# Designing a minibinder against a Stenotrophomonas DUF4852 domain-containing protein

An exposed strand poses a chemical problem: its backbone and polar side chains already hydrogen-bond with water, and a binder must compensate for any water it displaces. The site on this DUF4852 domain-containing protein from Stenotrophomonas combined such a strand with aromatic and charged side chains. All structures and binding effects here were computed and would need confirming by experiment.

Target sequence: MTKTTLHLTALAAALLLAACGGKKNDDSNNDAPPAGSLLEAAKEKGVEAAKQDALPKPDADRPLSSYPELTSGQQVMFLYAAASKLPPDFEKMAEVYSREYRQSSDAFRKNDLLQAIKPQIEQGIAQAAAHPYAWVELEDTQLESYDFQRKGFVVKEFEGGITRYFSDSPQYTYTWANRDQMAFAPVADEAIARELEAMRTRWDRKPRLKVFFFAQSADLNAQKVNAVVTRVQITDRSGRVLVEYGPDTSIPTNAPAAGKECRGNPADCIMQGF

Starting 70-residue minibinder: MVPTVRFRREDAADGLGGAALRARYDRAERLFDEIDDDGSVLFQVDDDEEPGPAVREHVLRLRRRKAARR

A model of the two together, with the target as the first chain:
């Protein structure tokens, strides 16, 4: 019997795979976790929860009238820059901020423009940092049919891991960090429920959605704002507010990194809080 | 209000030769032709899945084409 066993460290790779950290690997490589992997997954969940607790929170008392309307990718860029806590990339931001800078090819002219634009970019970041709130209007929003048991409507805007961006600067994106808390609009008033049900089935009467949000954090790899929805208004096409609702705090906030269901084995899913 | 185009994962896998996906691209192109130079279109795409990356590349192409018209 040969015991020519080298002092092998391949065990570390197996533990990493079992800790679900190896989602970059395909699912077929992840057969079963050892007992140590459950402990490691529990520690990772505890660290992630502490990070969520440390994030800035929206001011519940801030008037909705103070939220500026979101209509451009430039606004998303400033919200991202403020949330990222990184030094500004002035050259990259100037490409979005200034058409003249973007269209110039002369190096001295671009540098002169950059120096002139820099204070304006700094002011935009400071304003977004002082007031990281906005609202967006969505036309032709989709509601599911009225749910008589739950007494309300499922709001399809908050389904799925959707990335959002404006065409003027598609490199800066945002998503709803608490979409699961916003997915259902309670409507107990039968007259309002009947009006919304009738509207949702008509292509020319589809309701509009105003989504009010707080730019809580940034995903630096994706240049993505993680936005916490603070209020939603469902309106008719004239802007009359039929329903206004806030987050259902009985439902946990989504994990920002995934945006997907857990597809690992059941033990890993339980340890991740699914 | 900013016009919106939504691309869904099922649009890429509709089993009808991509008719749903084509309709989404056609809407995007029409909106780019119609909006002012200062206007924008809001895009909503599934994270990190088809057709999301291809849509972003297409939006960048449409943006460059519009800028070239002056």
């Amino acid at each position: 019997m040969t015991k020519t066993t080298l002092h092998l460290t391949a065990l570390a790779a197996a533990l990493l795979l079992a800790a679900c950290g190896g989602k970059k690997n395909d699912d077929s490589n992840n057969d079963a976790p050892p007992a140590g992997s459950l402990l490691e997954a529990a520690k990772e969940k505890g660290v992630e929860a502490a990070k969520q607790d440390a994030l800035p929170k929206p001011d519940a008392d801030r008037p909705l009238s103070s939220y500026p309307e979101l209509t451009s990718g430039q606004q998303v860029m400033f919200l991202y820059a403020a949330a990222s806590k990184l030094p500004p990339d002035f050259e990259k931001m100037a490409e979005v901020y200034s058409r003249e800078y973007r269209q110039s090819s002369d190096a001295f002219r671009k540098n002169d423009l950059l120096q002139a634009i820099k204070p304006q970019i700094e002011q935009g970041i400071a304003q977004a940092a002082a007031h990281p709130y906005a609202w967006v209007e969505l036309e032709d929003t989709q509601l599911e049919s009225y749910d008589f048991q739950r007494k309300g409507f499922v709001v399809k805007e908050f389904e799925g891991g959707i990335t959002r961006y404006f065409s003027d600067s598609p490199q800066y994106t945002y998503t709803w960090a608490n979409r699961d808390q916003m997915a259902f609009a309670p409507v107990a008033d039968e007259a309002i429920a009947r009006e919304l049900e009738a509207m949702r089935t008509r292509w020319d009467r589809k309701p509009r959605l105003k989504v009010f949000f707080f730019a809580q954090s940034a995903d630096l790899n994706a240049q993505k704002v993680n936005a916490v929805v603070t209020r939603v208004q469902i309106t008719d096409r004239s802007g009359r507010v039929l329903v206004e609702y806030g987050p259902d705090t009985s439902i946990p906030t989504n994990a920002p990194a995934a945006g997907k269901e857990c597809r690992g084995n059941p033990a890993d899913c339980i340890m991740q809080g699914f | 209000m900013v016009p919106t185009v939504r691309f869904r994962r099922e649009d890429a896998a509709d089993g009808l030769g991509g008719a749903a996906l084509r309709a989404r691209y056609d809407r995007a192109e029409r909106l780019f032709d119609e909006i002012d130079d200062d206007g924008s279109v809001l895009f909503q795409v599934d994270d990190d899945e088809e057709p999301g990356p291809a849509v972003r590349e297409h939006v960048l192409r449409l943006r460059r084409r519009k800028a070239a018209r002056r």

The binder's second strand paired with the target around T163 and Y165, with its second helix alongside. Each round made replacements in the parent sequence, the best design up to that point.

## Round 1

With M to E at position 1, S to L at 40 and V to S at 45, predicted association with the target deteriorated sharply. Binder M1 had rested against target E137, E139 and R208, loop residue S40 had hydrogen-bonded to target S167 and D168, and strand residue V45 had packed against target Y165. The variant could not be placed reliably. Charge repulsion, a lost hydroxyl or lost nonpolar surface could each have contributed.

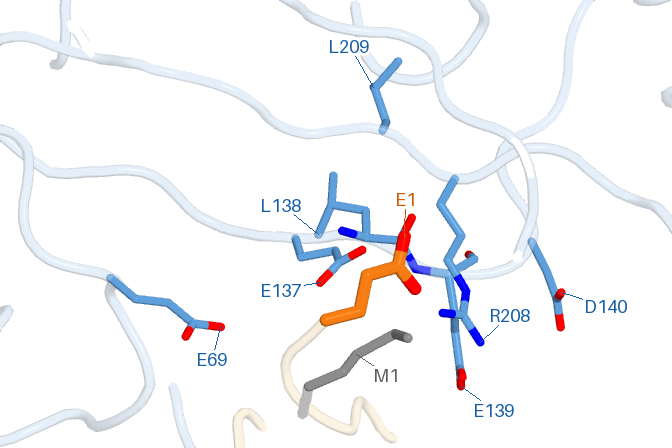
M to E at position 1, overlaid on the earlier pose near target E137, E139 and R208, with the old side chain gray, the new one orange and target residues blue. The close-ups each come from a single predicted structure, whose polar contacts are dashed; the discussion ignores those that don't recur across predictions.

## Round 2

Evaluating F to S at position 32 and Q to D at 44 suggested much poorer binding. In the binder's first helix, F32 had lain against target S167, while strand residue Q44 had hydrogen-bonded to target E157 and touched R164. No dependable pose emerged. Serine gave up bulk, and aspartate put a short acid near both target charges; either might have mattered.

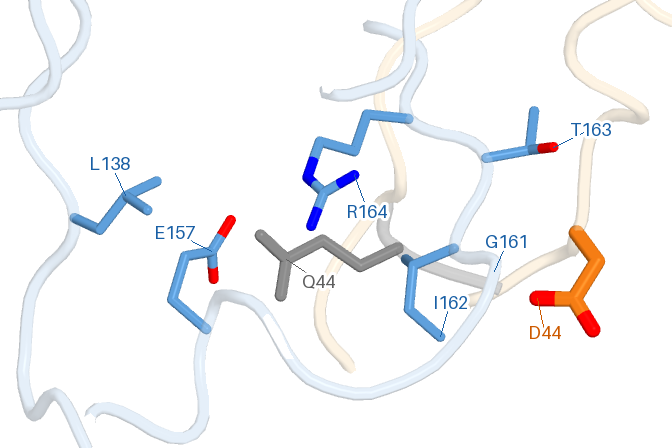
Q to D at position 44, overlaid on the earlier pose near target E157 and R164.

## Round 3

R to G at position 8 and D to Q at 46 were predicted to make the binder far less potent than the parent sequence. Binder loop residue R8 had hydrogen-bonded to target Q142, and glycine kept no lasting contact. On the binder's strand, Q46 hydrogen-bonded to the backbone of target G161, which D46 had only grazed. That gain evidently did not offset the pair's costs.

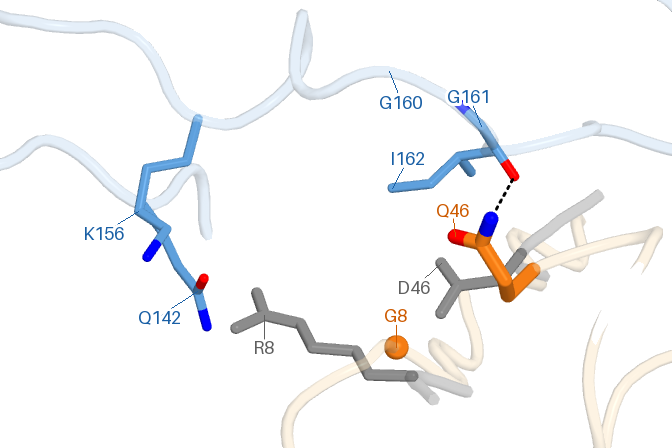
D to Q at position 46 and R to G at 8, with target Q142, K156 and G161.

## Round 4

If L to P at position 16 and D to E at 47 went in, the parent sequence was expected to remain much the better binder. Binder loop residue L16 had no regular target contact. D47, just past the binder's strand, had paired with the backbone of target G161, hydrogen-bonded to T163 and formed a salt bridge with K224. The variant's pose was uncertain. Glutamate's extra length may have misplaced the charge, or proline may have disturbed the fold.

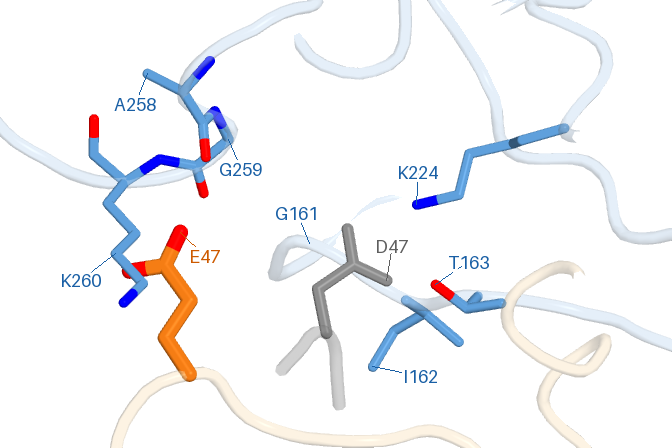
D to E at position 47, overlaid on the earlier pose near target G161, T163 and K224.

## Round 5

With P to G at position 3, F to L at 43 and R to M at 63, modelled association fell steeply. Binder P3 had only brushed target E139, and glycine lost that contact. Strand residue L43 kept its backbone pairing and packing with target Y165 but missed S167. In the binder's second helix, methionine could not reproduce R63's hydrogen bonds to the backbone of target S167 and D168. Binder V59 also left target Y165 and P170, suggesting a loosened helix, despite new bonding from binder R6 to the backbone of target K156.

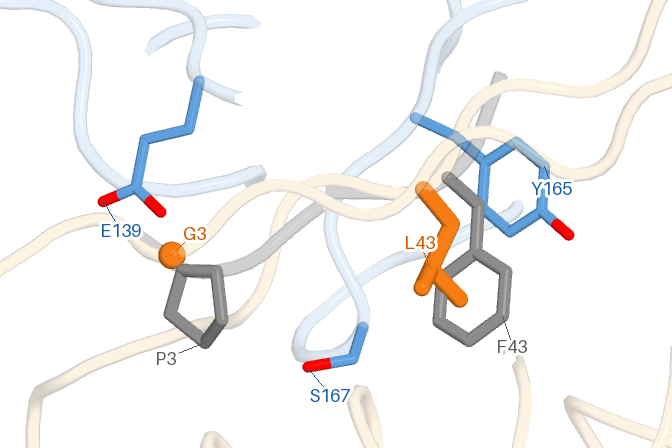
F to L at position 43 and P to G at 3, with target E139, Y165 and S167.

## Round 6

Modelling V to P at position 2, F to M at 32 and Q to E at 44 suggested better binding. Binder P2 still packed against target T71 and F166, and M32 against target S167. Binder E44 traded the hydrogen bond with target E157 for a salt bridge to R164 and packing on I162, despite lying near E157's like charge. The salt bridge was a plausible benefit, though never isolated; the shorter aspartate of round 2, accompanied by a different replacement, may have lacked the reach. This variant became the parent sequence.

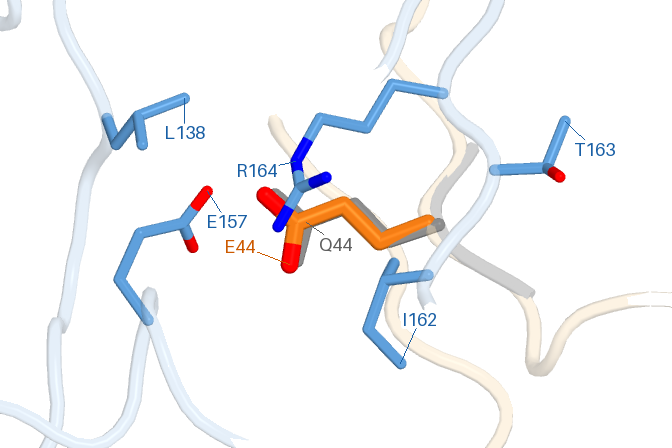
Q to E at position 44, with target E157, I162 and R164.

## Round 7

R to Q at position 6, V to F at 41 and L to Q at 60 were predicted to leave the binder far less potent. R6, in the binder's first strand, had no persistent contact. Binder loop residue V41 had hydrogen-bonded through its backbone to target S167, and helix residue L60 had packed against target P170. No convincing pose was found. A bulky ring may have distorted the loop, or glutamine may have suited the nonpolar P170 poorly.

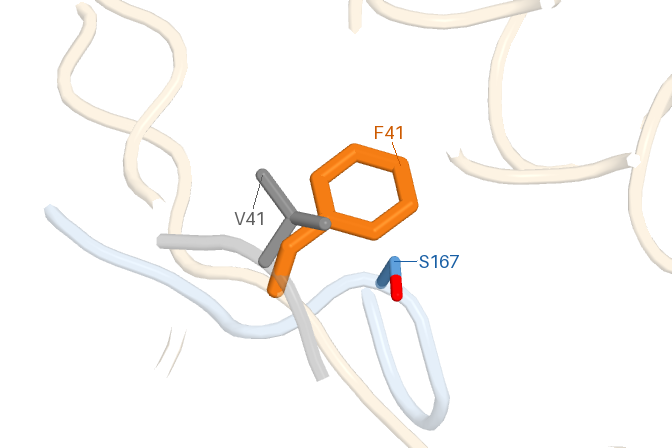
V to F at position 41, with target S167.

## Round 8

If R to L at position 8, R to I at 27 and D to E at 37 were adopted, the parent sequence was predicted to bind far better than the variant. Binder helix residue R27 lost its salt bridge with target E139, and loop residue D37 lost its own with target R99, although glutamate kept the charge. The pose shifted, and binder L8 grazed target I162 and T163, where R8 had no lasting contact. Lost charge pairing was a plausible cause.

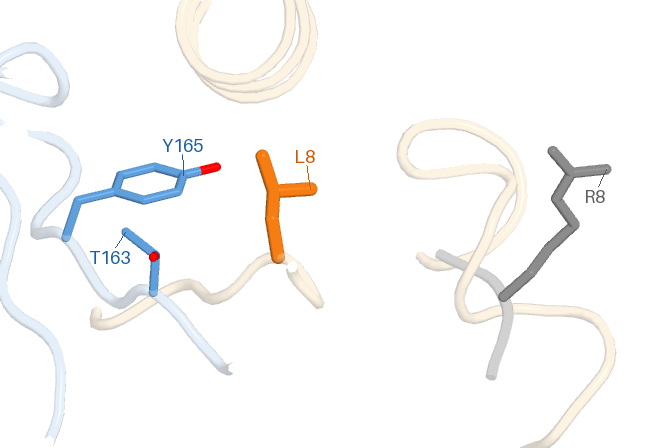
R to L at position 8, with the old binder overlaid on the new pose near target T163 and Y165.

## Round 9

With P to I at position 2, V to P at 41 and R to T at 63, computed association weakened greatly. Binder P2 had contacted target T71 and F166, V41 had paired with target S167, and R63 had reached the backbone of target D168. The variant had no trustworthy pose. Proline lacks the backbone NH that can serve in pairing, and threonine lacks arginine's reach, so either could have been costly.

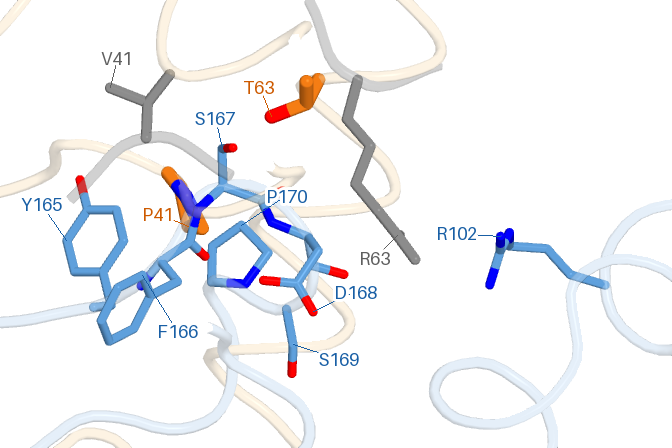
R to T at position 63 and V to P at 41, overlaid on the earlier pose near target S167 and D168.

## Round 10

Evaluating P to A at position 2 and R to E at 70 suggested essentially unchanged binding. Binder A2 kept target F166 but lost T71. At the binder's other end, E70 only skimmed target R99 and Q103, as R70 had. Both positions seemed tolerant, and the parent sequence was retained.

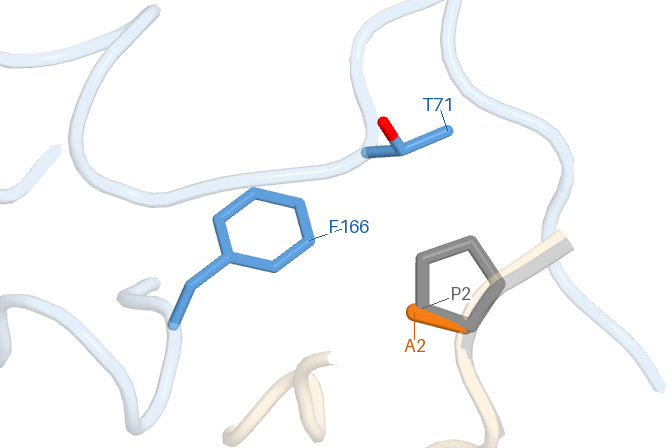
P to A at position 2, with target T71 and F166.

## Round 11

D to E at position 37 and V to T at 59 were expected to render the binder much less potent. Binder D37 had paired with target R99, and helix residue V59 had nestled against target Y165, S167 and P170. The pose became unreliable. Threonine has valine's shape but may have brought a hydroxyl into nonpolar packing. However, E37 also appeared in round 8, so it remained a suspect.

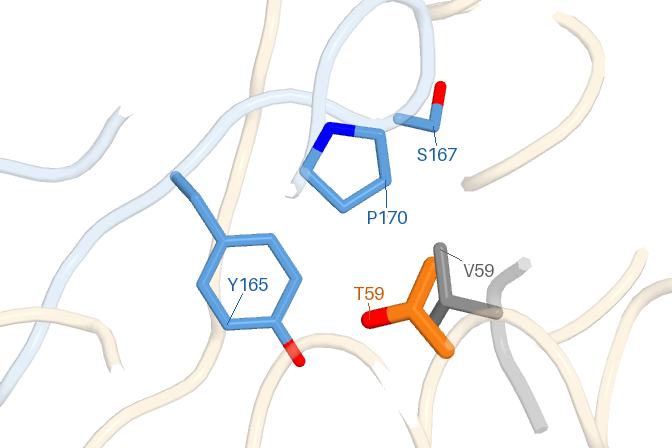
V to T at position 59, overlaid on the earlier pose near target Y165, S167 and P170.

## Round 12

If R to G at position 27 and V to T at 45 went ahead, the parent sequence was expected to bind much more strongly than the variant. Binder R27 had paired with target E139, and V45 had packed against target T163 and Y165. No pose could be assigned with confidence. Glycine removed a charge and tends to destabilize helices, while threonine, like serine in round 1, made position 45 polar.

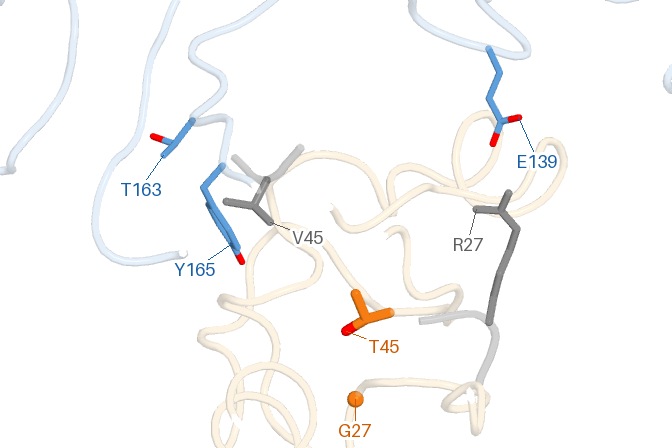
V to T at position 45 and R to G at 27, overlaid on the earlier pose near target E139, T163 and Y165.

## Round 13

With D to V at position 47 and V to A at 59, predicted association dropped markedly. Binder V47 merely packed against target T163, losing the hydrogen bonds to G161 and T163 and the salt bridge to K224. Binder A59 retained target P170 but no longer reached Y165 or S167. New hydrogen bonding from binder A67 to target Q103 apparently could not compensate.

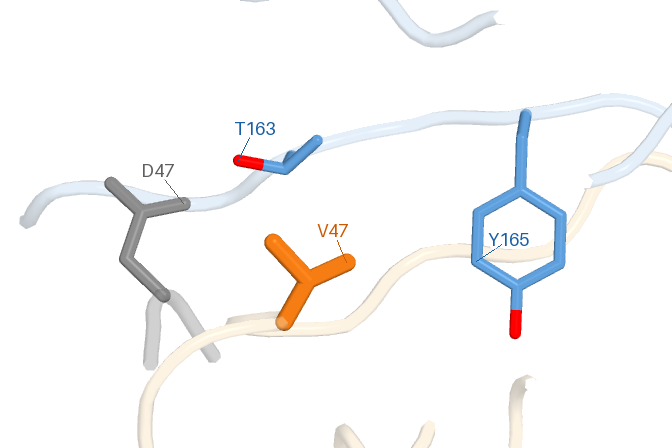
D to V at position 47, with the old binder overlaid on the new pose near target T163 and Y165.

## Round 14

Modelling P to L at position 51 and G to L at 52 suggested stronger binding. Neither residue, both early in the binder's second helix, had made steady target contact. L52 now packed against target T163, while L51 stayed clear. Elsewhere, binder R6 gained target I162 and R63 gained P170, although binder L42 lost target Y174 and E44 lost I162. Leucine may have helped by filling space or steadying the helix. This variant became the parent sequence.

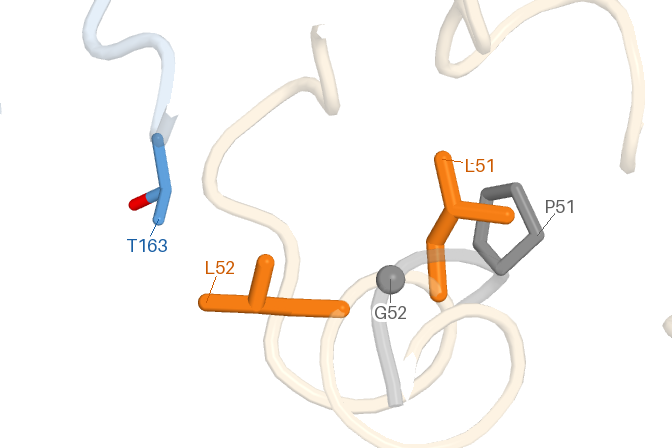
G to L at position 52 and P to L at 51, with target T163.

## Round 15

V to P at position 45 and L to V at 52 were predicted to make the binder far less potent. Binder V45 had paired with the backbone of target T163, and L52 had packed against the same residue. The variant found no reliable pose. Proline probably interrupted strand pairing, though the shorter valine could also have contributed.

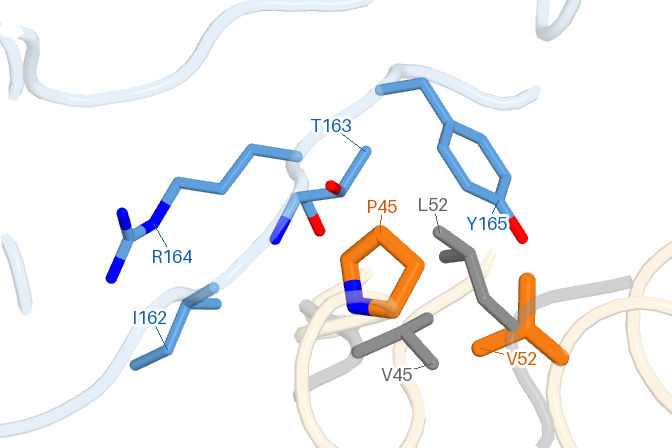
V to P at position 45 and L to V at 52, overlaid on the earlier pose near target T163 and Y165.

## What the predictions favored

The best design came from round 14 and carried P2, M32, E44, L51 and L52. It had a confidently modelled interface and was predicted to bind far better than the starting design.

Final sequence: MPPTVRFRREDAADGLGGAALRARYDRAERLMDEIDDDGSVLFEVDDDEELLPAVREHVLRLRRRKAARR

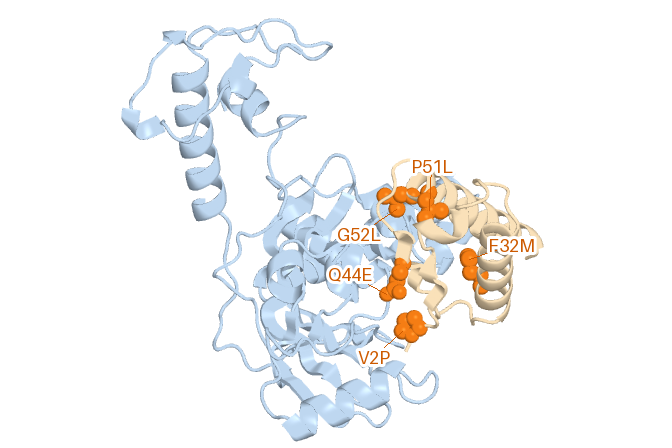
The whole final complex, with the target pale blue, the binder pale orange and side chains that differ from the start as orange spheres.

Because replacements always came in groups, individual preferences remained inferences. The predictions favored backbone pairing of binder V41, F43, V45 and D47 with target S167, Y165, T163 and G161, respectively. Around it, they favored nonpolar side chains at binder positions 43, 45 and 59 against target Y165, and leucine at 52 against target T163.

The favored polar residues were binder S40 and R63 near target S167 and D168, E44 beside target R164, D37 beside target R99, and D47 beside target T163. The predictions argued against proline in the pairing segment, polar replacements for the packing valines, altered acid lengths at binder positions 37 and 47, and removal of binder R27 or R63.